# Refining a helical minibinder against a GntR-family regulator

The starting design is a 71-residue minibinder that lays two helices against its target, a bacterial DNA-binding transcriptional regulator of the GntR family. All structures and binding outcomes here are computed predictions, not laboratory measurements.

Target sequence: MTTSAPSGPARDRVYAWLRDGIIAGELEGGRFLDEQWVSGVVGVSRTPVREAFHRLAAERFISLLPRKGAQVRTVTARELEEVYQSRRLIEGHAITQVCAARAGAPAEMAGLIEDMDRAGKARDWFAVSGLDRAFHRAIVNAAGNSVLTELYDTLRSRQQRVAVRALEARPERLPVIDAEHRTLVAALDAHDADEALRVLNQHLRPVSEVVSALGRG

Starting design: MSERLSLEELRKARAIALRRVFRLLDQYKEAMEEARGGSPEKKEAIEEFYQPRLREAHDIYFAIKEQIARR

Computed backbone of the complex, before any changes:
């Protein structure tokens, strides 16, 4: 067991635990979080908890509401569409750069596909969402623009939460997603930006069941 | 000796452990809400019951996460 001496590791564990709960759906949108209850869980003072809450708010997992407290954010249908638009822009640019450099697909992408297949067979949508993000992030990072990677990272909360919901709603799409991932890797290895962009645009489309559920929410 | 869980088994254990932390947190929250307006002693008893259980559940979650990360 890892025990942390300074408040930094405690802050990191509080952050990671709450983030994971929100992504996995154990903490639903609209739910309020209390610093004291969270402090009780971790057995730490409220300072590292407050720091974790600020990080969660900065990453758009929660909203810090004056006099009301911390509330888990609800992802709207509009935000889902805006996230997909942003991903197409950022990932599309990165694809163009990787292909122009003739770098090929980042080496870790093939292993991430295999890991996603195993996690999907176990119906572990939380794991699939994290692996899917790592897969796409590898392309963004390979473009060599660290500012762009930082901007891309601000999408994590909504990107992973939507992925979990989409897979819960339509698990039969996973083989289609797998095929799209493999085609994308092949296109990057072939330095074929046009093919990679076509696959990306096909891949980054909202699931209508998720959009309808969010619109009602 | 057969303590080497597969990655799939670890992921299932992680999901169960995460759910348990939040279910205990919900029970703690409910107990404290029911004790609202009650004595400080009643609230303290609730804290003494739930806090060690919540901490243990939280620690187990991270122990599993660390095992997954080593794979």
């Amino acid at each position: 067991m890892t025990t942390s001496a300074p408040s930094g590791p405690a802050r990191d564990r509080v952050y990671a635990w709450l983030r994971d709960g929100i992504i996995a759906g154990e903490l639903e949108g609209g739910r309020f979080l209390d610093e004291q209850w969270v402090s009780g869980v971790v057995g730490v003072s409220r300072t590292p908890v407050r720091e974790a809450f600020h990080r969660l708010a900065a990453e758009r997992f929660i909203s810090l509401l004056p006099r009301k407290g911390a509330q888990v954010r609800t992802v709207t249908a509009r935000e889902l569409e805006e996230v997909y638009q942003s991903r197409r822009l950022i990932e599309g640019h990165a694809i163009t750069q990787v292909c122009a450099a003739r770098a090929g697909a980042p080496a870790e992408m093939a292993g991430l596909i295999e890991d996603m297949d195993r996690a999907g067979k176990a119906r572990d949508w939380f794991a699939v969402s994290g692996l899917d993000r790592a897969f796409h992030r590898a392309i963004v990072n390979a473009a060599g623009n660290s500012v762009l990677t930082e901007l891309y990272d601000t999408l994590r909360s909504r990107q992973q939460r939507v992925a979990v919901r989409a897979l819960e709603a339509r698990p039969e799409r996973l083989p289609v997603i797998d095929a799209e991932h493999r085609t994308l890797v092949a296109a990057l290895d072939a330095h074929d930006a046009d093919e990679a962009l076509r696959v990306l645009n096909q891949h980054l489309r909202p699931v209508s069941e998720v959009v309808s559920a969010l619109g009602r929410g | 000796m057969s303590e080497r869980l597969s990655l799939e088994e670890l992921r299932k254990a992680r999901a169960i452990a995460l759910r348990r932390v939040f279910r205990l947190l919900d029970q703690y929250k409910e107990a404290m809400e029911e004790a609202r307006g009650g004595s400080p002693e009643k609230k303290e008893a609730i804290e003494e019951f739930y806090q060690p259980r919540l901490r243990e559940a939280h620690d187990i979650y991270f122990a599993i996460k660390e095992q997954i990360a080593r794979r």

On the binder's first helix, V21, F22 and L25 gather around target W17, while Y28 rests on target W37. Earlier in that helix, R14 forms a salt bridge with target D124. The second helix brings H58 and F62 against target W17, pairs D59 with target R13, and hydrogen-bonds to target D20 through Y61.

Each variant is built from and compared with the working design, the best so far. Residues belong to the binder unless marked as the target's.

## 1. R11→Y/Q51→F/H58→I

These edits are predicted to be strongly beneficial. Where R11 touches only target A127, Y11 also lies against target R118, A119 and D124. Q51 grazes target G40, whereas F51 settles onto target G40 and V41. I58 keeps only target W17 among the histidine's partners. Better nonpolar packing probably helps, though no single edit can take the credit. This variant becomes the working design.

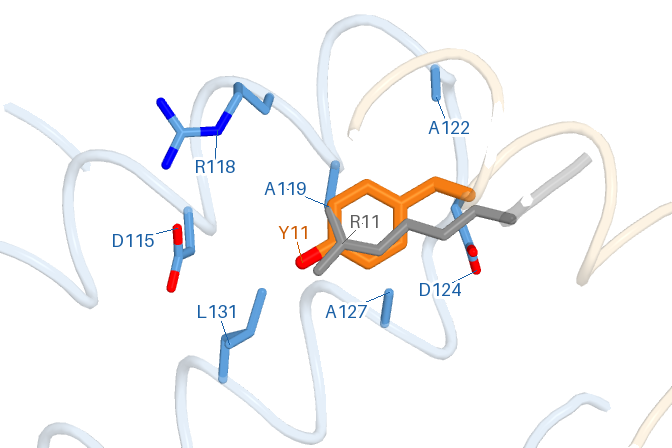
R11→Y, with the old side chain in gray, the new one in orange, and target residues including R118, A119, D124 and A127 in blue. In every panel, a dashed line is a polar contact in that particular model; some don't hold up in repeat predictions, and the text doesn't count them.

## 2. K12→L/R14→E/F62→L

The prediction is severely deleterious, and the edits are dropped. The variant has no reliable bound structure, so only the old contacts offer clues. K12 rests on target A122, R14 pairs with target D124, and F62 covers target R13, A16 and W17. Glutamate could turn the salt bridge into repulsion, and leucine may cover less than the ring.

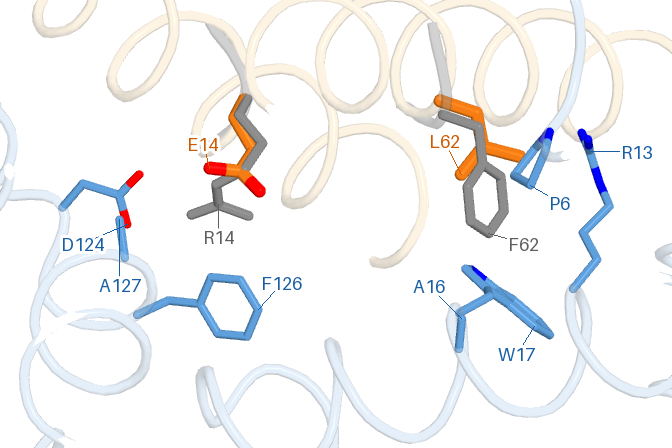
F62→L and R14→E, laid onto the earlier design's pose, with target R13, A16, W17, D124 and F126.

## 3. F22→Y/L25→I/I58→K

This combination is predicted to be very harmful and is set aside. The binder can no longer be placed with confidence. In the working design, F22 and I58 touch target W17, and L25 touches target W37. Burying a lysine's charge in this hydrophobic cluster may be costly, though either other edit could contribute.

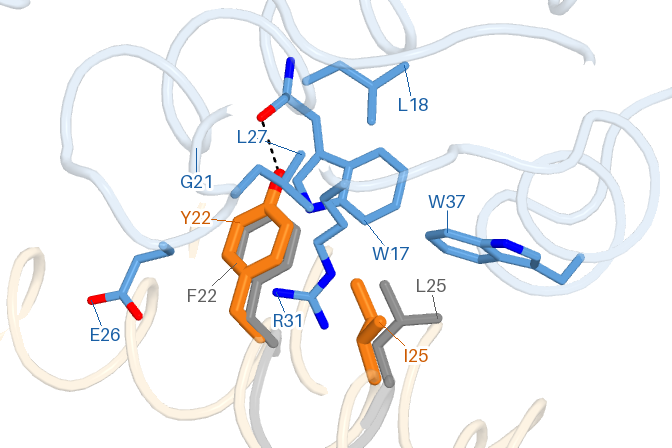
F22→Y and L25→I near target W17, L18, L27 and W37.

## 4. R55→Y/Y61→V/A63→S

A strongly deleterious effect is predicted, so the working design stands. The new binding arrangement is uncertain, but the edits remove R55, which hydrogen-bonds to the backbone of target G40 and V41, and Y61, which bonds to target D20. Valine has no hydroxyl to offer the aspartate. A63, lacking a steady partner, seems less likely to matter.

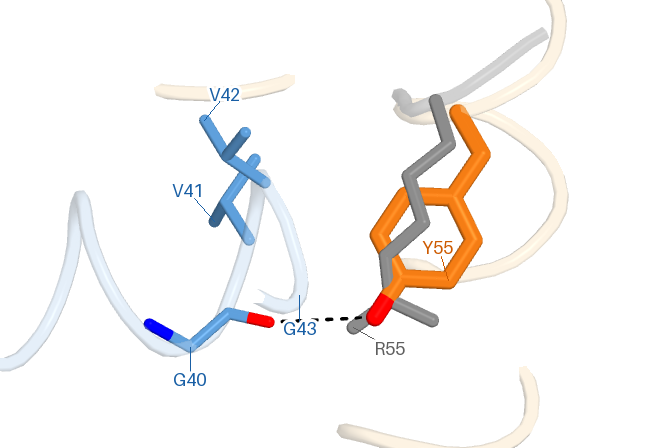
R55→Y beside target G40, V41, V42 and G43.

## 5. A15→N/L25→I/K29→L

Together these are predicted to be very harmful, and none is kept. N15 skims target D124 as alanine does, and I25 still meets target W37. L29 makes no steady contact, but removes a positive charge near target R31, which might have been expected to help. The contacts do not explain this result.

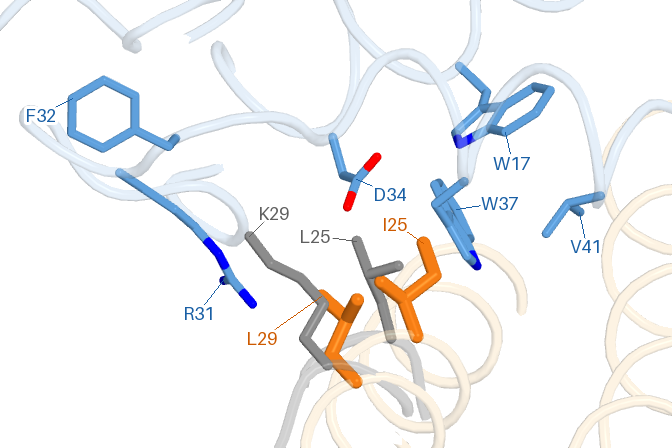
L25→I and K29→L with target W17, R31, W37 and V41.

## 6. L7→E/R19→E/R70→K

The variant is predicted to be highly deleterious and is discarded. No dependable pose emerges. In the working design, L7 leans on target R118 and R19 on target E26, while R70 has no regular partner. A glutamate at position 19 would face another acid, making repulsion a plausible cause.

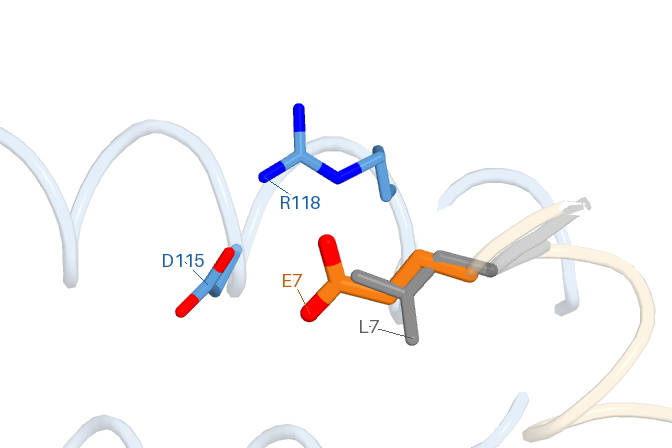
L7→E, laid onto the earlier design's pose, near target D115 and R118.

## 7. R14→L/L18→I/K29→M

This set is also predicted to be very harmful, leaving the working design unchanged. Its placement on the target is unresolved. Leucine cannot reproduce the salt bridge between R14 and target D124, a possible loss shared with variant 2. The changes to L18, against target D20, and K29, near target R31, may also contribute.

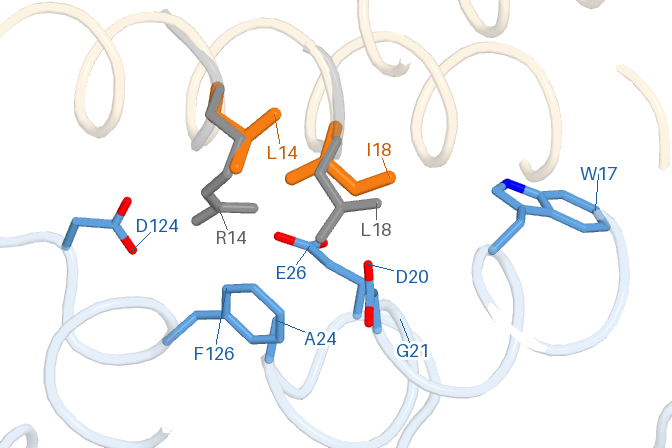
L18→I and R14→L, laid onto the earlier design's pose, with target D20, E26, D124 and F126.

## 8. E8→A/R55→K/A63→I

The edits are predicted to be deleterious and are not adopted. A8 gives up most of the contact E8 makes with target K121 and A122. K55 keeps arginine's charge but loses its hydrogen bonds to the backbone of target G40 and V41, suggesting that charge alone is insufficient here. Position 63 remains without a steady partner.

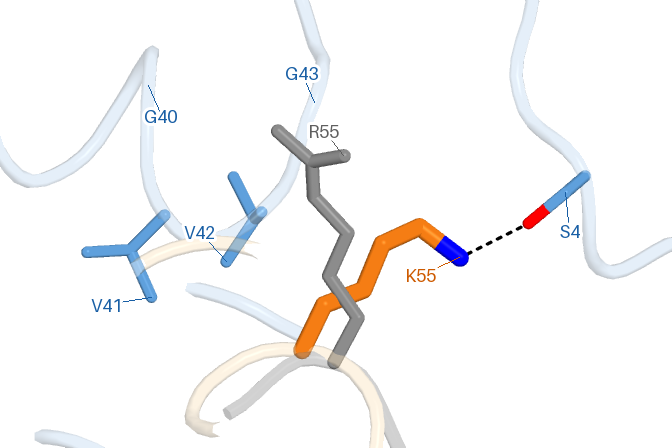
R55→K alongside target G40, V41, V42 and G43.

## 9. D26→K/K29→E/R55→H

Here the predicted effect is roughly neutral. The salt bridge to target R31 passes from D26 to E29. H55 hydrogen-bonds to the backbone of target G40 and G43, much as arginine does with target G40 and V41. Elsewhere L25 gains packing, while E8, L18 and R19 lose some. These exchanges appear to balance, and the working design stays as it is.

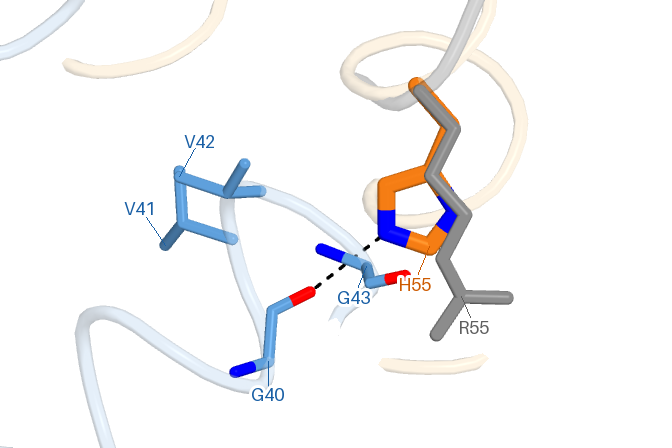
R55→H with the target stretch from G40 to G43.

## 10. F22→Y/F62→M/R70→Q

This variant is predicted to be harmful and is left behind. Y22 keeps the phenylalanine's contacts and adds a hydrogen bond to the backbone of target W17. M62 holds target R13 and A16 but loses that tryptophan, and R19 slips off target E26. Position 70 still has no steady contact. The new bond may not repay the lost packing or the cost of burying a hydroxyl.

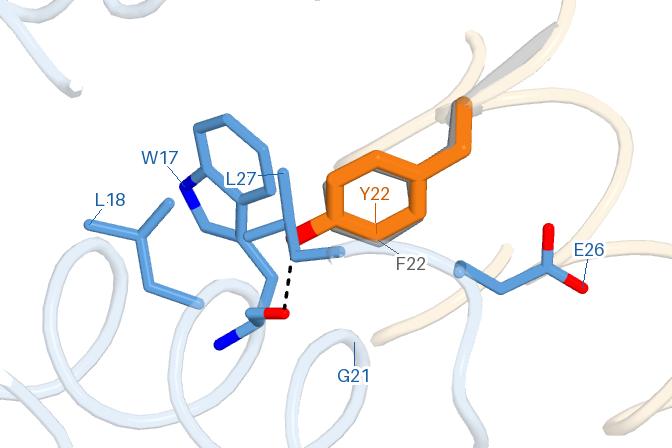
F22→Y among target W17, L18, G21, E26 and L27.

## 11. L18→K/L54→M/F62→Q

The outcome is predicted to be severely deleterious, so these edits go no further. No trustworthy complex shows whether K18 pairs with target D20 or M54 retains target V41. Glutamine puts a polar amide where F62 covers target W17. Leucine, methionine and glutamine have each replaced this ring in poorer variants, hinting that it matters, although other edits always came along.

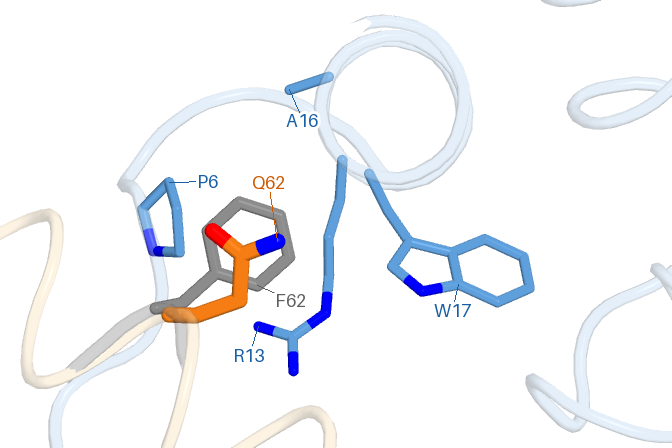
F62→Q, laid onto the earlier design's pose, with target P6, R13, A16 and W17.

## 12. A15→K/K29→R/L54→I

This trio is predicted to be helpful. A15 hardly reaches target D124, but the longer K15 lies against it and hydrogen-bonds to the backbone of target A122 and R123. Lysine's amino group suits exposed carbonyls, which may explain part of the gain. R29 remains near the like charge of target R31. I54 keeps target V41, which L25 and Y28 now also touch. All three edits enter the working design.

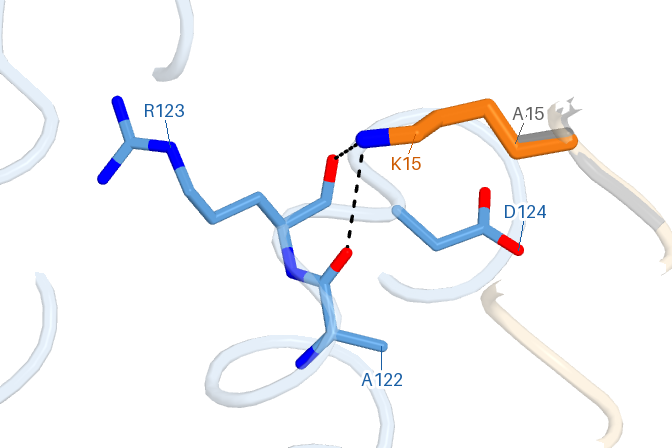
A15→K next to target A122, R123 and D124.

## 13. K12→R/D59→N/Y61→A

Predicted to be strongly harmful, these edits are rejected. Uncharged N59 loses the salt bridge to target R13, and A61 loses both the hydrogen bond and the packing with target D20. R12 only brushes target A122, while E8 and Y11 also shed contacts. The loss of polar anchors on the second helix is a likely contributor.

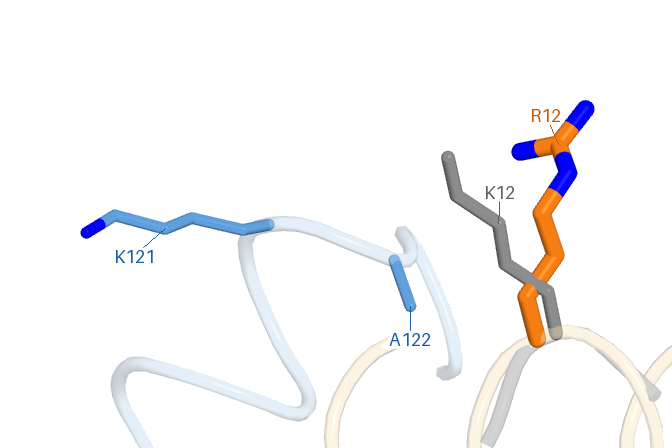
K12→R beside target K121 and A122.

## 14. V21→S/L25→Y/Y28→F

The combined change is predicted to be beneficial. S21 stays against target W17, as valine does, and adds a hydrogen bond to it. Y25 keeps target W17 and V41 but leaves target W37, while F28 preserves the tyrosine's contacts. M32 and E33 now meet target W37, and F22 reaches target L18. The gain may reflect a closer fit around both tryptophans. This becomes the working design.

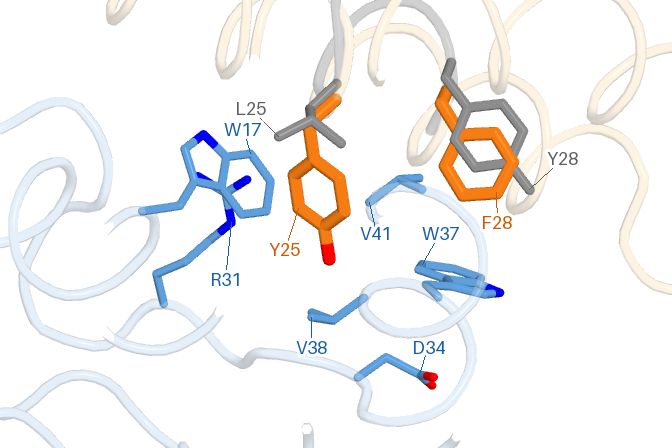
L25→Y and Y28→F with target W17, W37, V38 and V41.

## 15. K15→Q/E33→I/K65→M

These edits are predicted to be harmless but offer no clear gain, and are not carried forward. Q15 bonds to the backbone of target A122 in place of target R123, and I33 retains target W37. M65 gives up a salt bridge with target D20 but also removes a like charge near target R19, effects that may cancel.

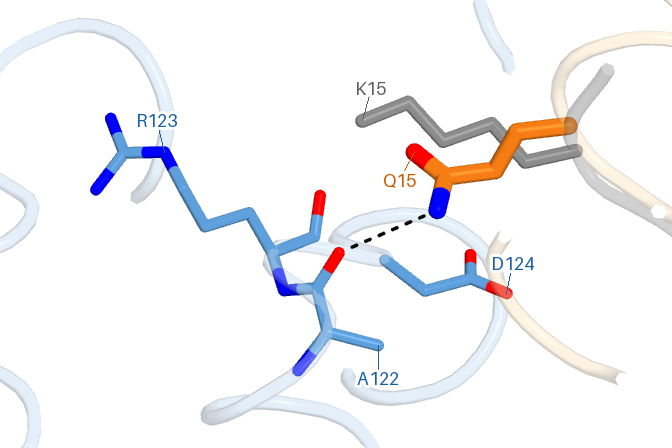
K15→Q near target A122, R123 and D124.

## 16. Y11→E/S21→I/I58→A

A large deleterious effect is predicted, and the working design is retained. E11 trades tyrosine's broad packing for a negative charge near target D124. I21 still touches target W17 but cannot hydrogen-bond to it, while A58 and Y25 lose contact with that ring. Repulsion at one patch and poorer coverage at the other probably combine.

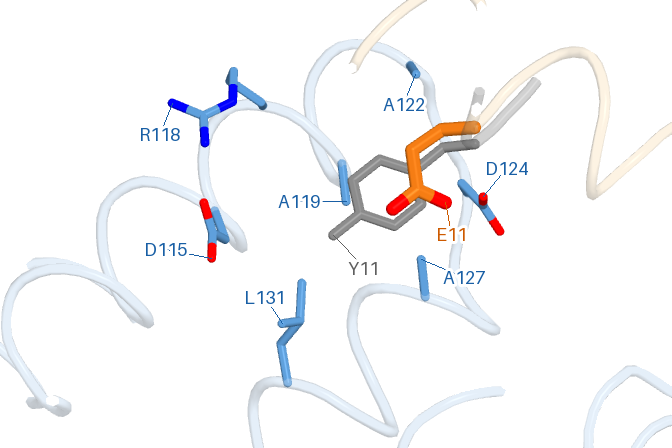
Y11→E amid target R118, A119, D124 and A127.

## What this target wants from a binder

The best design is variant 14, which also carries the edits of variants 1 and 12. It is predicted to be far better than the start, with a confidently modelled interface.

Final design: MSERLSLEELYKARKIALRRSFRLYDQFREAMEEARGGSPEKKEAIEEFYFPRIREAIDIYFAIKEQIARR

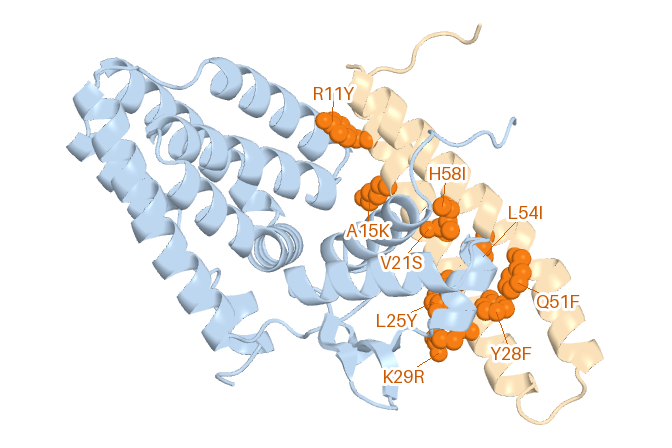
The whole final complex, with the target pale blue, the binder pale orange, and side chains that differ from the start as orange spheres.

Because edits came in groups, preferences at single positions are inferences. The predictions favor a largely hydrophobic enclosure for target W17: phenylalanines at 22 and 62, isoleucine at 58 and tyrosine at 25, with a small hydrogen-bonding serine at 21. F28, F51 and I54 extend this nonpolar surface over target V41, and F28 also covers target W37.

Around target D124, they favor an aromatic ring at 11, arginine at 14, and a long hydrogen-bond donor such as lysine or glutamine at 15. On the second helix, they favor keeping D59 for target R13, Y61 for target D20, and arginine or histidine at 55 for the backbone near target G40. Positions 33 and 65 appear more tolerant.

The predictions argue against acids at 11, 14 or 19, which face target acids. They also disfavor a charged or very small residue at 58, isoleucine at 25, tyrosine at 22, and removing the rings at 61 and 62.